# Substitutions in a minibinder against a Streptomonospora ArsR family regulator

The target is a DNA-binding transcriptional regulator of the ArsR family from Streptomonospora.

Target sequence: MLTSEQRLAAIQRLGRALADPTRCRLLLALLEGPDYPAHLAEQLGLTRQNVSNHLACLRECGLVATTARGRQVSYQLVDAALVHALEDLLRVVWGVAQEHLPPGETTPVAAG

Starting minibinder: SIPYLEKKVQRLKKQFGNAFVEILDLKVQIRLLTRAFGPNSPQVRALRKELAKAEATKAKLKKQLKAAEKALKKAQAQ

Modelled complex:
């Protein structure tokens, strides 16, 4: 059972993980399901080493886990609770962006 | 020139990655709004149109990136 100090430290680590744009992009991609460092690197236009370093940081923070698939290792978000939390965070961000628009304007449907 | 082509490849990689992230973001929005309004709502249909545009943009960038990478390899071989 975690102490309150340990829980606050865990929240701080989550905040540091989310403060990096590459790690945010990786978390967003993993909302779609498990994936491999090579594919993530290709899709994000990043080096495999850069992606692997960030995935290691996310694993160290407790946000992603690995599954062995033969010689390859896939990464996934640690559980459904994290998936729901990230989706709800995105929903909150959507609501905040809409609140910062002047009255009488509608939020554009998805930025293109 | 090699420095020009290197910059072009890097720019295209960044643009391709941004297009991928836009697709990921749209997919999350579609899931959330489908739960709220149903799959045939005007809100969800509008997002699907944006997703199709984003997929087309990503595909175009992929072709441009492959061409730029090929040109860079050719220049480096000379």
């Amino acid at each position: 059972m975690l102490t309150s100090e340990q829980r606050l430290a865990a929240i701080q680590r989550l905040g540091r993980a989310l403060a990096d744009p590459t790690r945010c992009r990786l978390l967003l991609a993993l909302l779609e399901g498990p994936d491999y460092p090579a594919h993530l690197a290709e899709q994000l236009g990043l080096t495999r080493q850069n992606v692997s370093n960030h995935l290691a940081c996310l694993r160290e923070c407790g946000l992603v886990a690995t599954t062995a698939r033969g010689r390859q290792v896939s990464y996934q978000l640690v559980d459904a609770a994290l998936v729901h939390a990230l989706e709800d965070l995105l929903r909150v961000v959507w609501g905040v962006a809409q609140e910062h628009l002047p009255p009488g304007e509608t939020t554009p449907v998805a930025a293109g | 020139s090699i420095p020009y082509l290197e910059k072009k490849v890097q720019r295209l990689k960044k643009q391709f990655g941004n297009a991928f992230v836009e697709i990921l973001d749209l997919k999350v929005q579609i899931r959330l709004l489908t739960r709220a309004f149903g799959p045939n709502s005007p809100q969800v249909r509008a997002l699907r149109k944006e997703l199709a545009k984003a997929e087309a943009t990503k595909a175009k960038l992929k072709k441009q990136l492959k061409a730029a990478e090929k040109a860079l390899k050719k220049a480096q071989a000379q």

Nothing here was measured: all structures and binding outcomes are computed predictions.

## Trial 1: G17Q

If G17Q is introduced, the predicted verdict for binding is severe impairment. Gly17, in the binder's first helix, only grazes target Arg25, Gln43, Leu44 and Gly45. With glutamine there, no reliable bound arrangement emerges. Glycine lets a helix approach a surface very closely, so there may be no room for a long side chain.

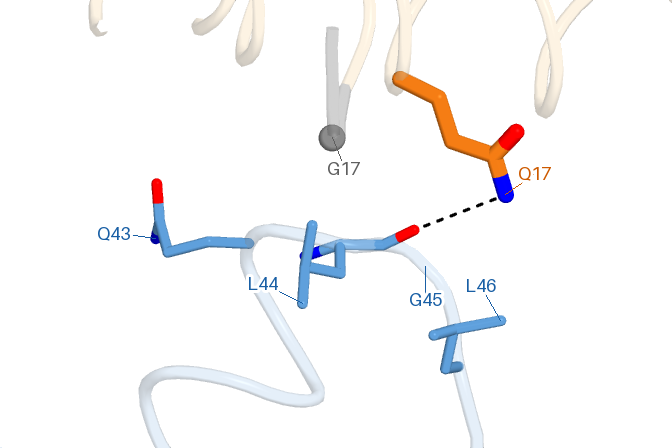
G17Q near target Gln43, Leu44, Gly45 and Leu46, with the old side chain gray, the new one orange and target residues blue. Each close-up shows one of several predicted models, with close polar atoms joined by dashes; the text follows the consensus of the predictions, so the two can differ.

## Trial 2: F16Y+F20L

F16Y+F20L on the target: probable major impairment. Both phenylalanines in the first helix rest against target Gln43, and Phe20 also meets Leu44. The variant cannot be placed with confidence. Tyrosine adds a polar hydroxyl and leucine gives up a broad ring, and either could spoil the fit.

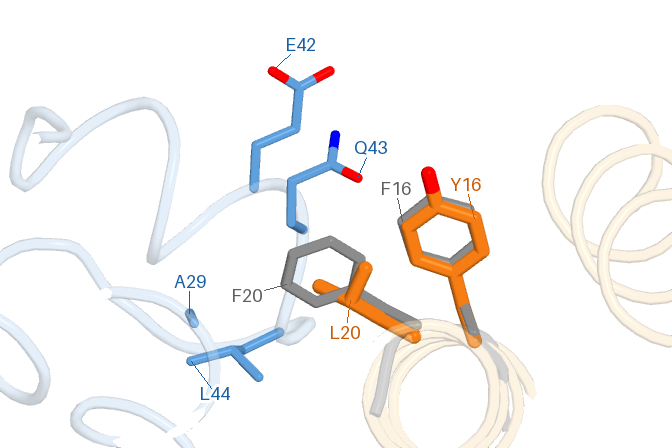
F16Y+F20L overlaid on the earlier pose, near target Ala29, Glu42, Gln43 and Leu44.

## Trial 3: V21L+E50V

With V21L+E50V, the binder is predicted to hold the target far less firmly. Leu21 lies against target Arg25 as valine did, but the binder shifts and its Asn18 loses a hydrogen bond to that arginine. Position 50, in the second helix, has no lasting target contact either way. The longer leucine may push the helix away, though E50V could also be responsible.

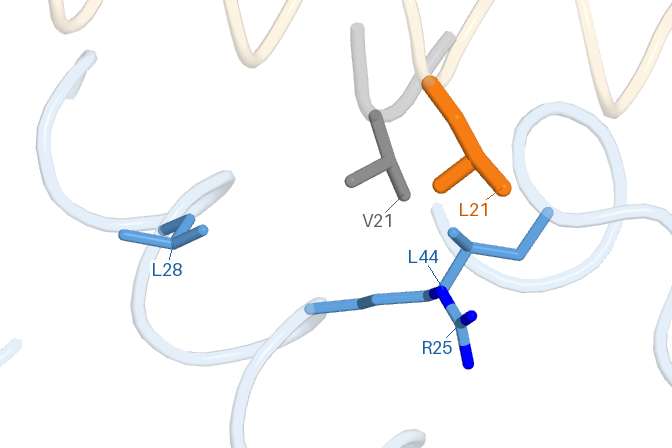
V21L beside target Arg25, Leu28 and Leu44.

## Trial 4: L24I

The L24I variant is expected to lose affinity. Leu24, in the first helix, packs against target Leu28, Ala29 and Glu32; isoleucine misses Ala29 and the pose shifts. New contacts appear: the binder's Gly17 backbone hydrogen-bonds to target Arg25, its Asp25 meets Trp94, and its Lys27 trades packing on Glu32 for a salt bridge. These evidently do not compensate, perhaps because isoleucine, branching nearer the backbone, fills the site less well.

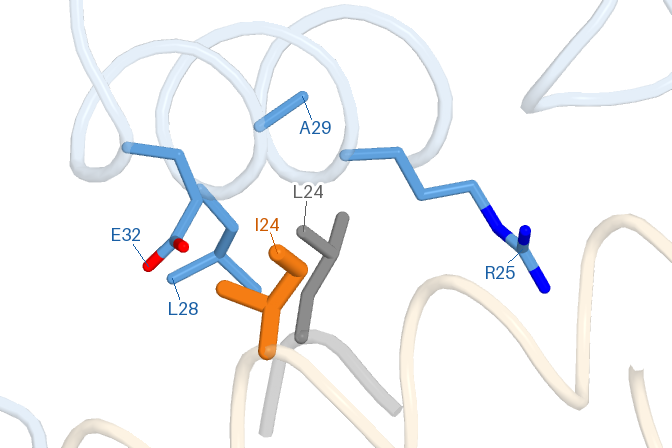
L24I among target Arg25, Leu28, Ala29 and Glu32.

## Trial 5: N18E

If N18E is introduced, the computed verdict is essentially no change. Binder Asn18 hydrogen-bonds to target Arg25, whereas glutamate finds no stable partner despite its complementary charge. Binder Val28 also loses touch with target Leu90. The hydrogen bond appears dispensable, and the starting design remains the current lead.

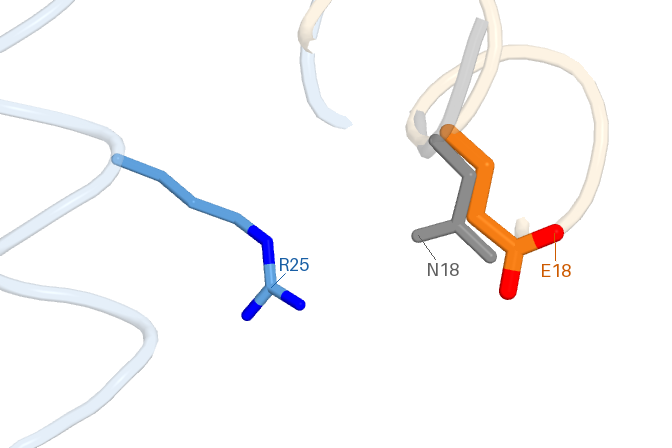
N18E beside target Arg25.

## Trial 6: N18D+F20W

N18D+F20W on the target: probable improvement. Binder Asp18 turns the hydrogen bond with target Arg25 into a salt bridge, adding charge at asparagine's length. Trp20 keeps phenylalanine's contacts with target Gln43 and Leu44, and its larger ring reaches Ala29 and Leu40 too. Binder Val28 again leaves target Leu90.

Better charge pairing and wider hydrophobic packing are both plausible causes, and this trial cannot separate them. The pair is carried forward in the current lead.

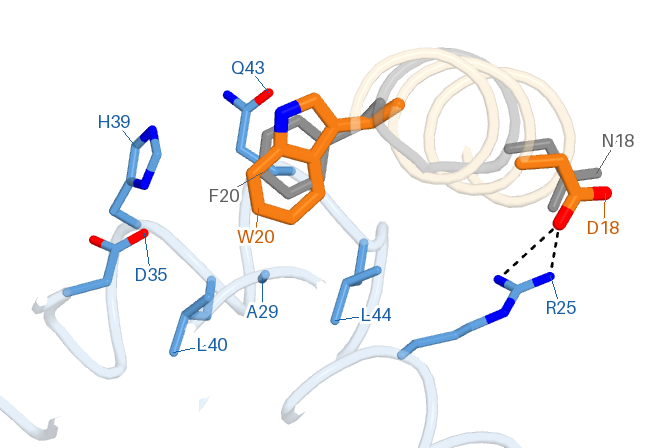
N18D+F20W with target Arg25, Ala29, Asp35, His39, Leu40, Gln43 and Leu44.

## Trial 7: K60R

With K60R, the binder is modelled to hold the target about as firmly. Neither side chain at this second-helix position makes steady contact with the target, and the positive charge is preserved, so little effect is unsurprising. Lys60 stays.

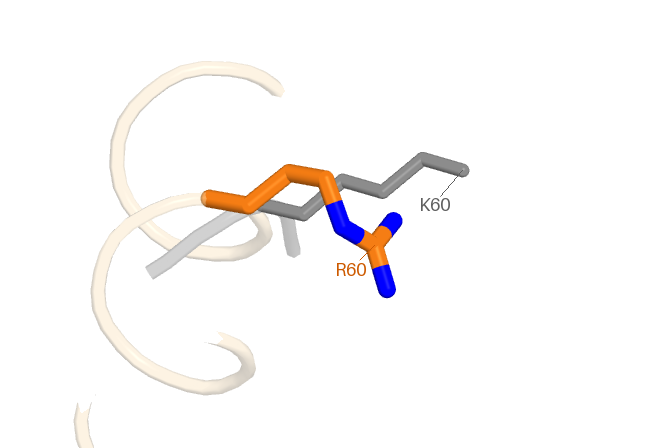
K60R, with no target residue near enough to be drawn.

## Trial 8: L32R

The L32R variant is predicted to lose much of its affinity. Leu32, late in the first helix, nestles against target Glu87, Arg91 and Trp94. Arginine leaves no convincing pose. Although it could in principle pair with Glu87, it likely brings a positive charge too near Arg91 while sacrificing compact hydrophobic packing.

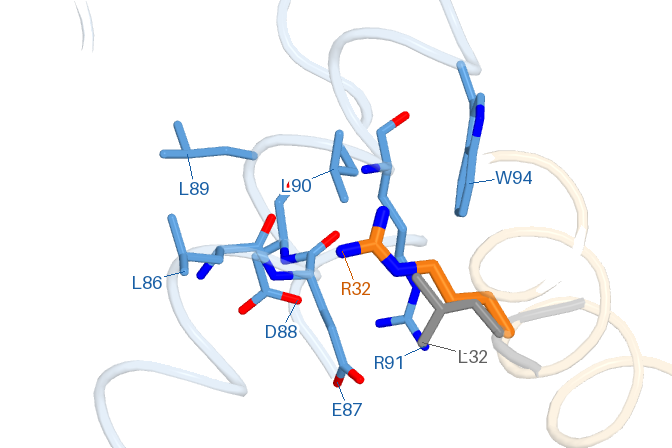
L32R overlaid on the earlier pose, near target residues Leu86 through Arg91 and Trp94.

## Trial 9: G17L+R31W

If G17L+R31W is introduced, the predicted verdict is severe impairment. Binder Gly17 skims target Arg25, Gln43 and Leu44, while binder Arg31, further along the same helix, forms salt bridges with Glu32 and Glu87. The variant has no dependable pose. Crowding at 17 or lost charge pairing at 31 could each explain that.

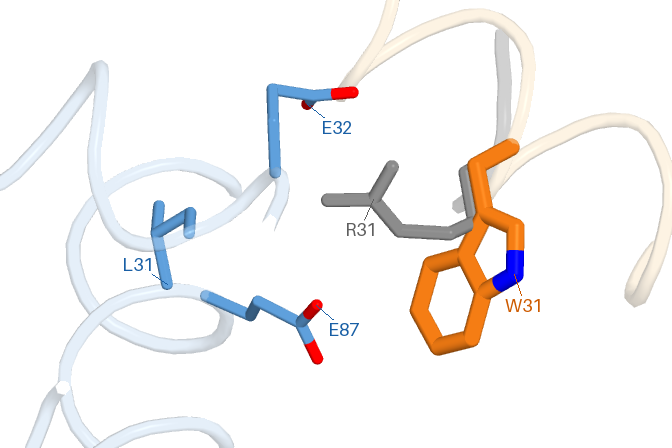
R31W overlaid on the earlier pose, near target Leu31, Glu32 and Glu87.

## Trial 10: G17L

G17L on the target: probable major impairment. Leucine alone is enough to leave the binder without a trustworthy placement, so the previous trial says little about R31W. Polar glutamine and nonpolar leucine fare alike at position 17, which points to size as the problem where the helix passes target Gln43 and Leu44.

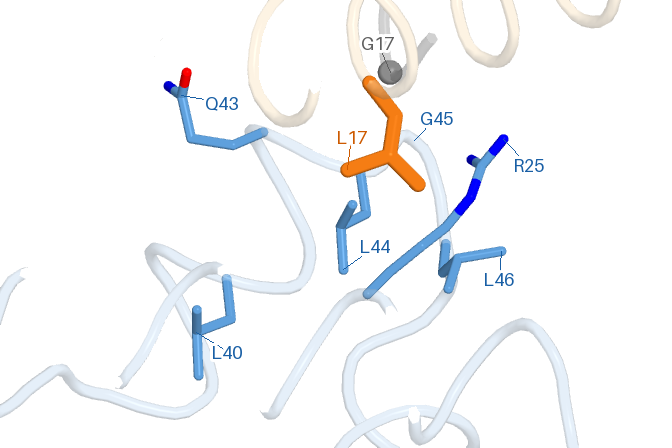
G17L overlaid on the earlier pose, near target Arg25, Leu40, Gln43, Leu44, Gly45 and Leu46.

## Trial 11: D25L

With D25L, the binder is predicted to hold the target more firmly. Asp25, midway along the binder's first helix, hardly reaches target Leu28 and Trp94, whereas leucine packs against both. An aliphatic side chain and an indole ring offer little to a carboxylate, so a hydrophobic partner probably suits them better. D25L joins the current lead.

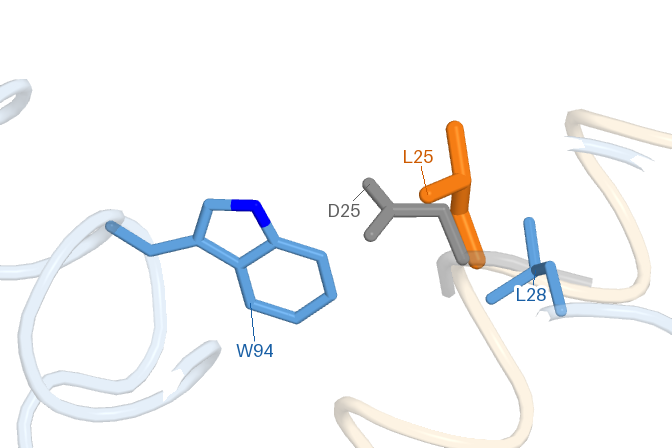
D25L beside target Leu28 and Trp94.

## Trial 12: R31F

The R31F variant is expected to lose affinity sharply. Phenylalanine cannot reproduce the salt bridges from binder Arg31 to target Glu32 and Glu87, and no credible complex is predicted. The hydrophobic strategy that suits position 25 seems misplaced between acidic side chains.

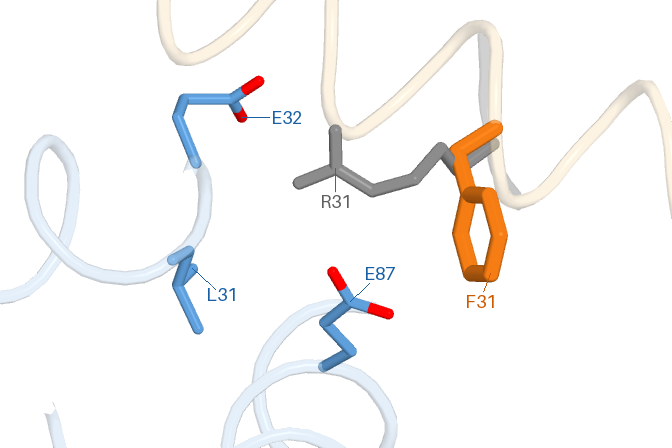
R31F overlaid on the earlier pose, near target Leu31, Glu32 and Glu87.

## Trial 13: L32I

If L32I is introduced, the modelled verdict is little or no change. Isoleucine keeps leucine's packing on target Arg91 and Trp94 but drops Glu87, and binder Lys62 loses its salt bridge to target Glu42. Considering the arginine result, this position seems to need nonpolar character more than an exact shape. The current lead keeps Leu32.

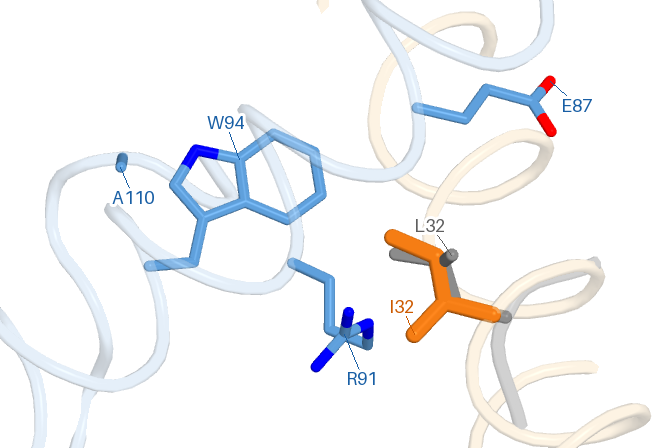
L32I with target Glu87, Arg91, Trp94 and Ala110.

## Trial 14: K58H

K58H on the target: probable improvement. Lys58, in the binder's second helix, hydrogen-bonds to target Gln43, and histidine does the same, so the contacts do not explain the gain. A shorter, less flexible side chain might make that bond at a lower entropic cost. K58H is carried into the current lead.

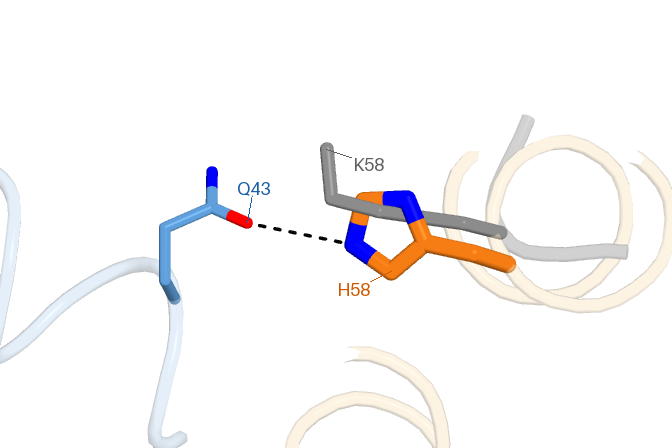
K58H beside target Gln43.

## Trial 15: L25V

With L25V, the binder is predicted to hold the target about as firmly. Valine still meets target Trp94 but no longer reaches Leu28. Elsewhere, binder Leu32 exchanges Trp94 for Val96, binder Lys13 meets Gly45, and binder Leu33 meets His100. A smaller hydrophobe seems adequate at 25, perhaps helped by these adjustments. Leu25 stays.

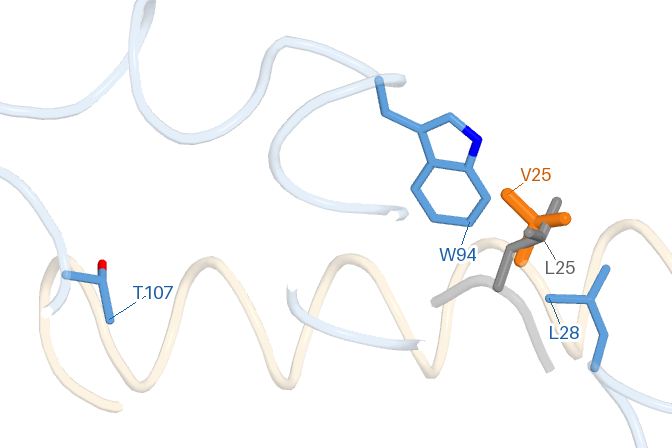
L25V with target Leu28, Trp94 and Thr107.

## Trial 16: V21T

The V21T variant is expected to keep roughly the affinity of the current lead. Binder Val21 packs against target Arg25, while the similarly shaped threonine hydrogen-bonds to it. Arginine has both an aliphatic stem and a polar tip, which may be why either small residue serves. Val21 is retained.

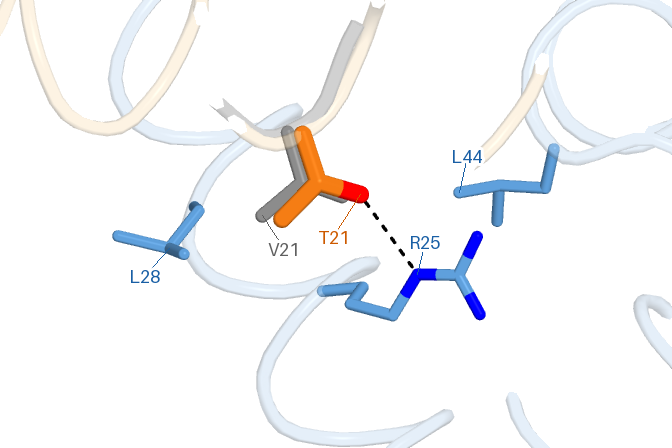
V21T beside target Arg25, Leu28 and Leu44.

## Trial 17: R31G

If R31G is introduced, the computed verdict is severe impairment. The salt bridges to target Glu32 and Glu87 vanish, and glycine makes no lasting contact in their place. Since both a bulky ring and no side chain fare badly, the missing charge is the likeliest common cause, though glycine may also weaken the helix.

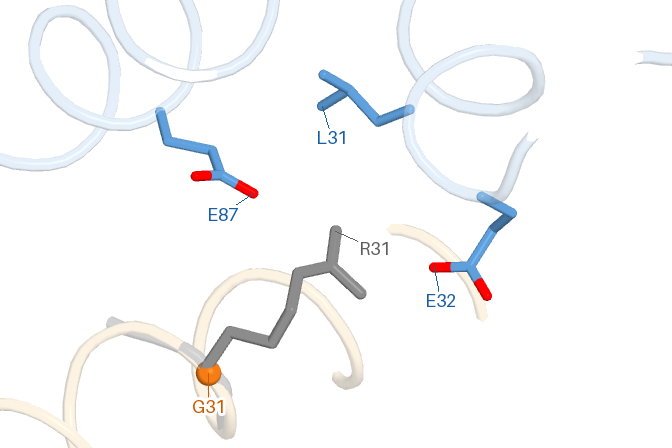
R31G near target Leu31, Glu32 and Glu87.

## Trial 18: L25K+R31Q

L25K+R31Q on the target: probable impairment. Binder Lys25 still lies against target Trp94 but loses Leu28. Gln31 hydrogen-bonds to target Glu87 in place of arginine's salt bridges, and binder Phe37 picks up target His100. That remaining polar link may be why the loss is milder than with phenylalanine or glycine at 31, but the cost cannot be divided between the substitutions. Neither is kept.

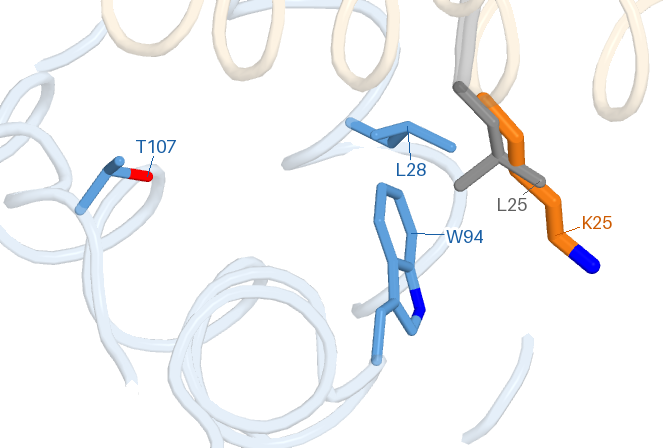
L25K with target Leu28, Trp94 and Thr107.

## The final design

The best design overall comes from trial 14 and carries N18D+F20W+D25L+K58H. It is predicted to bind far better than the starting design, and its interface is modelled with confidence.

Final sequence: SIPYLEKKVQRLKKQFGDAWVEILLLKVQIRLLTRAFGPNSPQVRALRKELAKAEATHAKLKKQLKAAEKALKKAQAQ

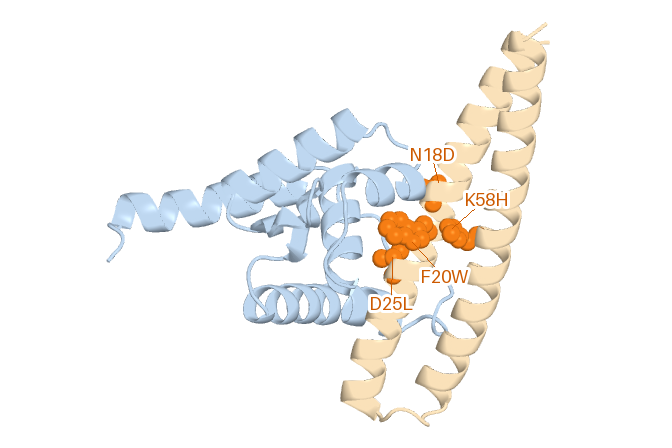
The whole final complex, with the target pale blue, the binder pale orange and side chains that differ from the start as orange spheres.

## What this target wants from a binder

The predictions favor a first helix that carries most of the interface and passes close to target Gln43 and Leu44, with glycine at binder position 17. Beside it, they favor Trp20, spanning target Ala29, Leu40, Gln43 and Leu44, together with Asp18 paired to Arg25, a combination tested only jointly. Binder Phe16 packs on Gln43, and histidine is preferred to lysine at 58 for hydrogen bonding to the same residue.

The middle of the helix does best with mostly nonpolar side chains: valine or threonine at 21 against target Arg25, leucine at 24 against Leu28 and Ala29, leucine or valine at 25 against Trp94, and leucine or isoleucine at 32 against Arg91 and Trp94. Target Glu32 and Glu87 call for arginine at binder position 31. Binder Arg35 also pairs with Glu87, though it was never varied.

The predictions argue against bulky side chains at 17, isoleucine at 24, aspartate at 25, arginine at 32 and uncharged replacements for Arg31. F16Y+F20L, V21L+E50V and L25K+R31Q are also disfavored, but only as pairs.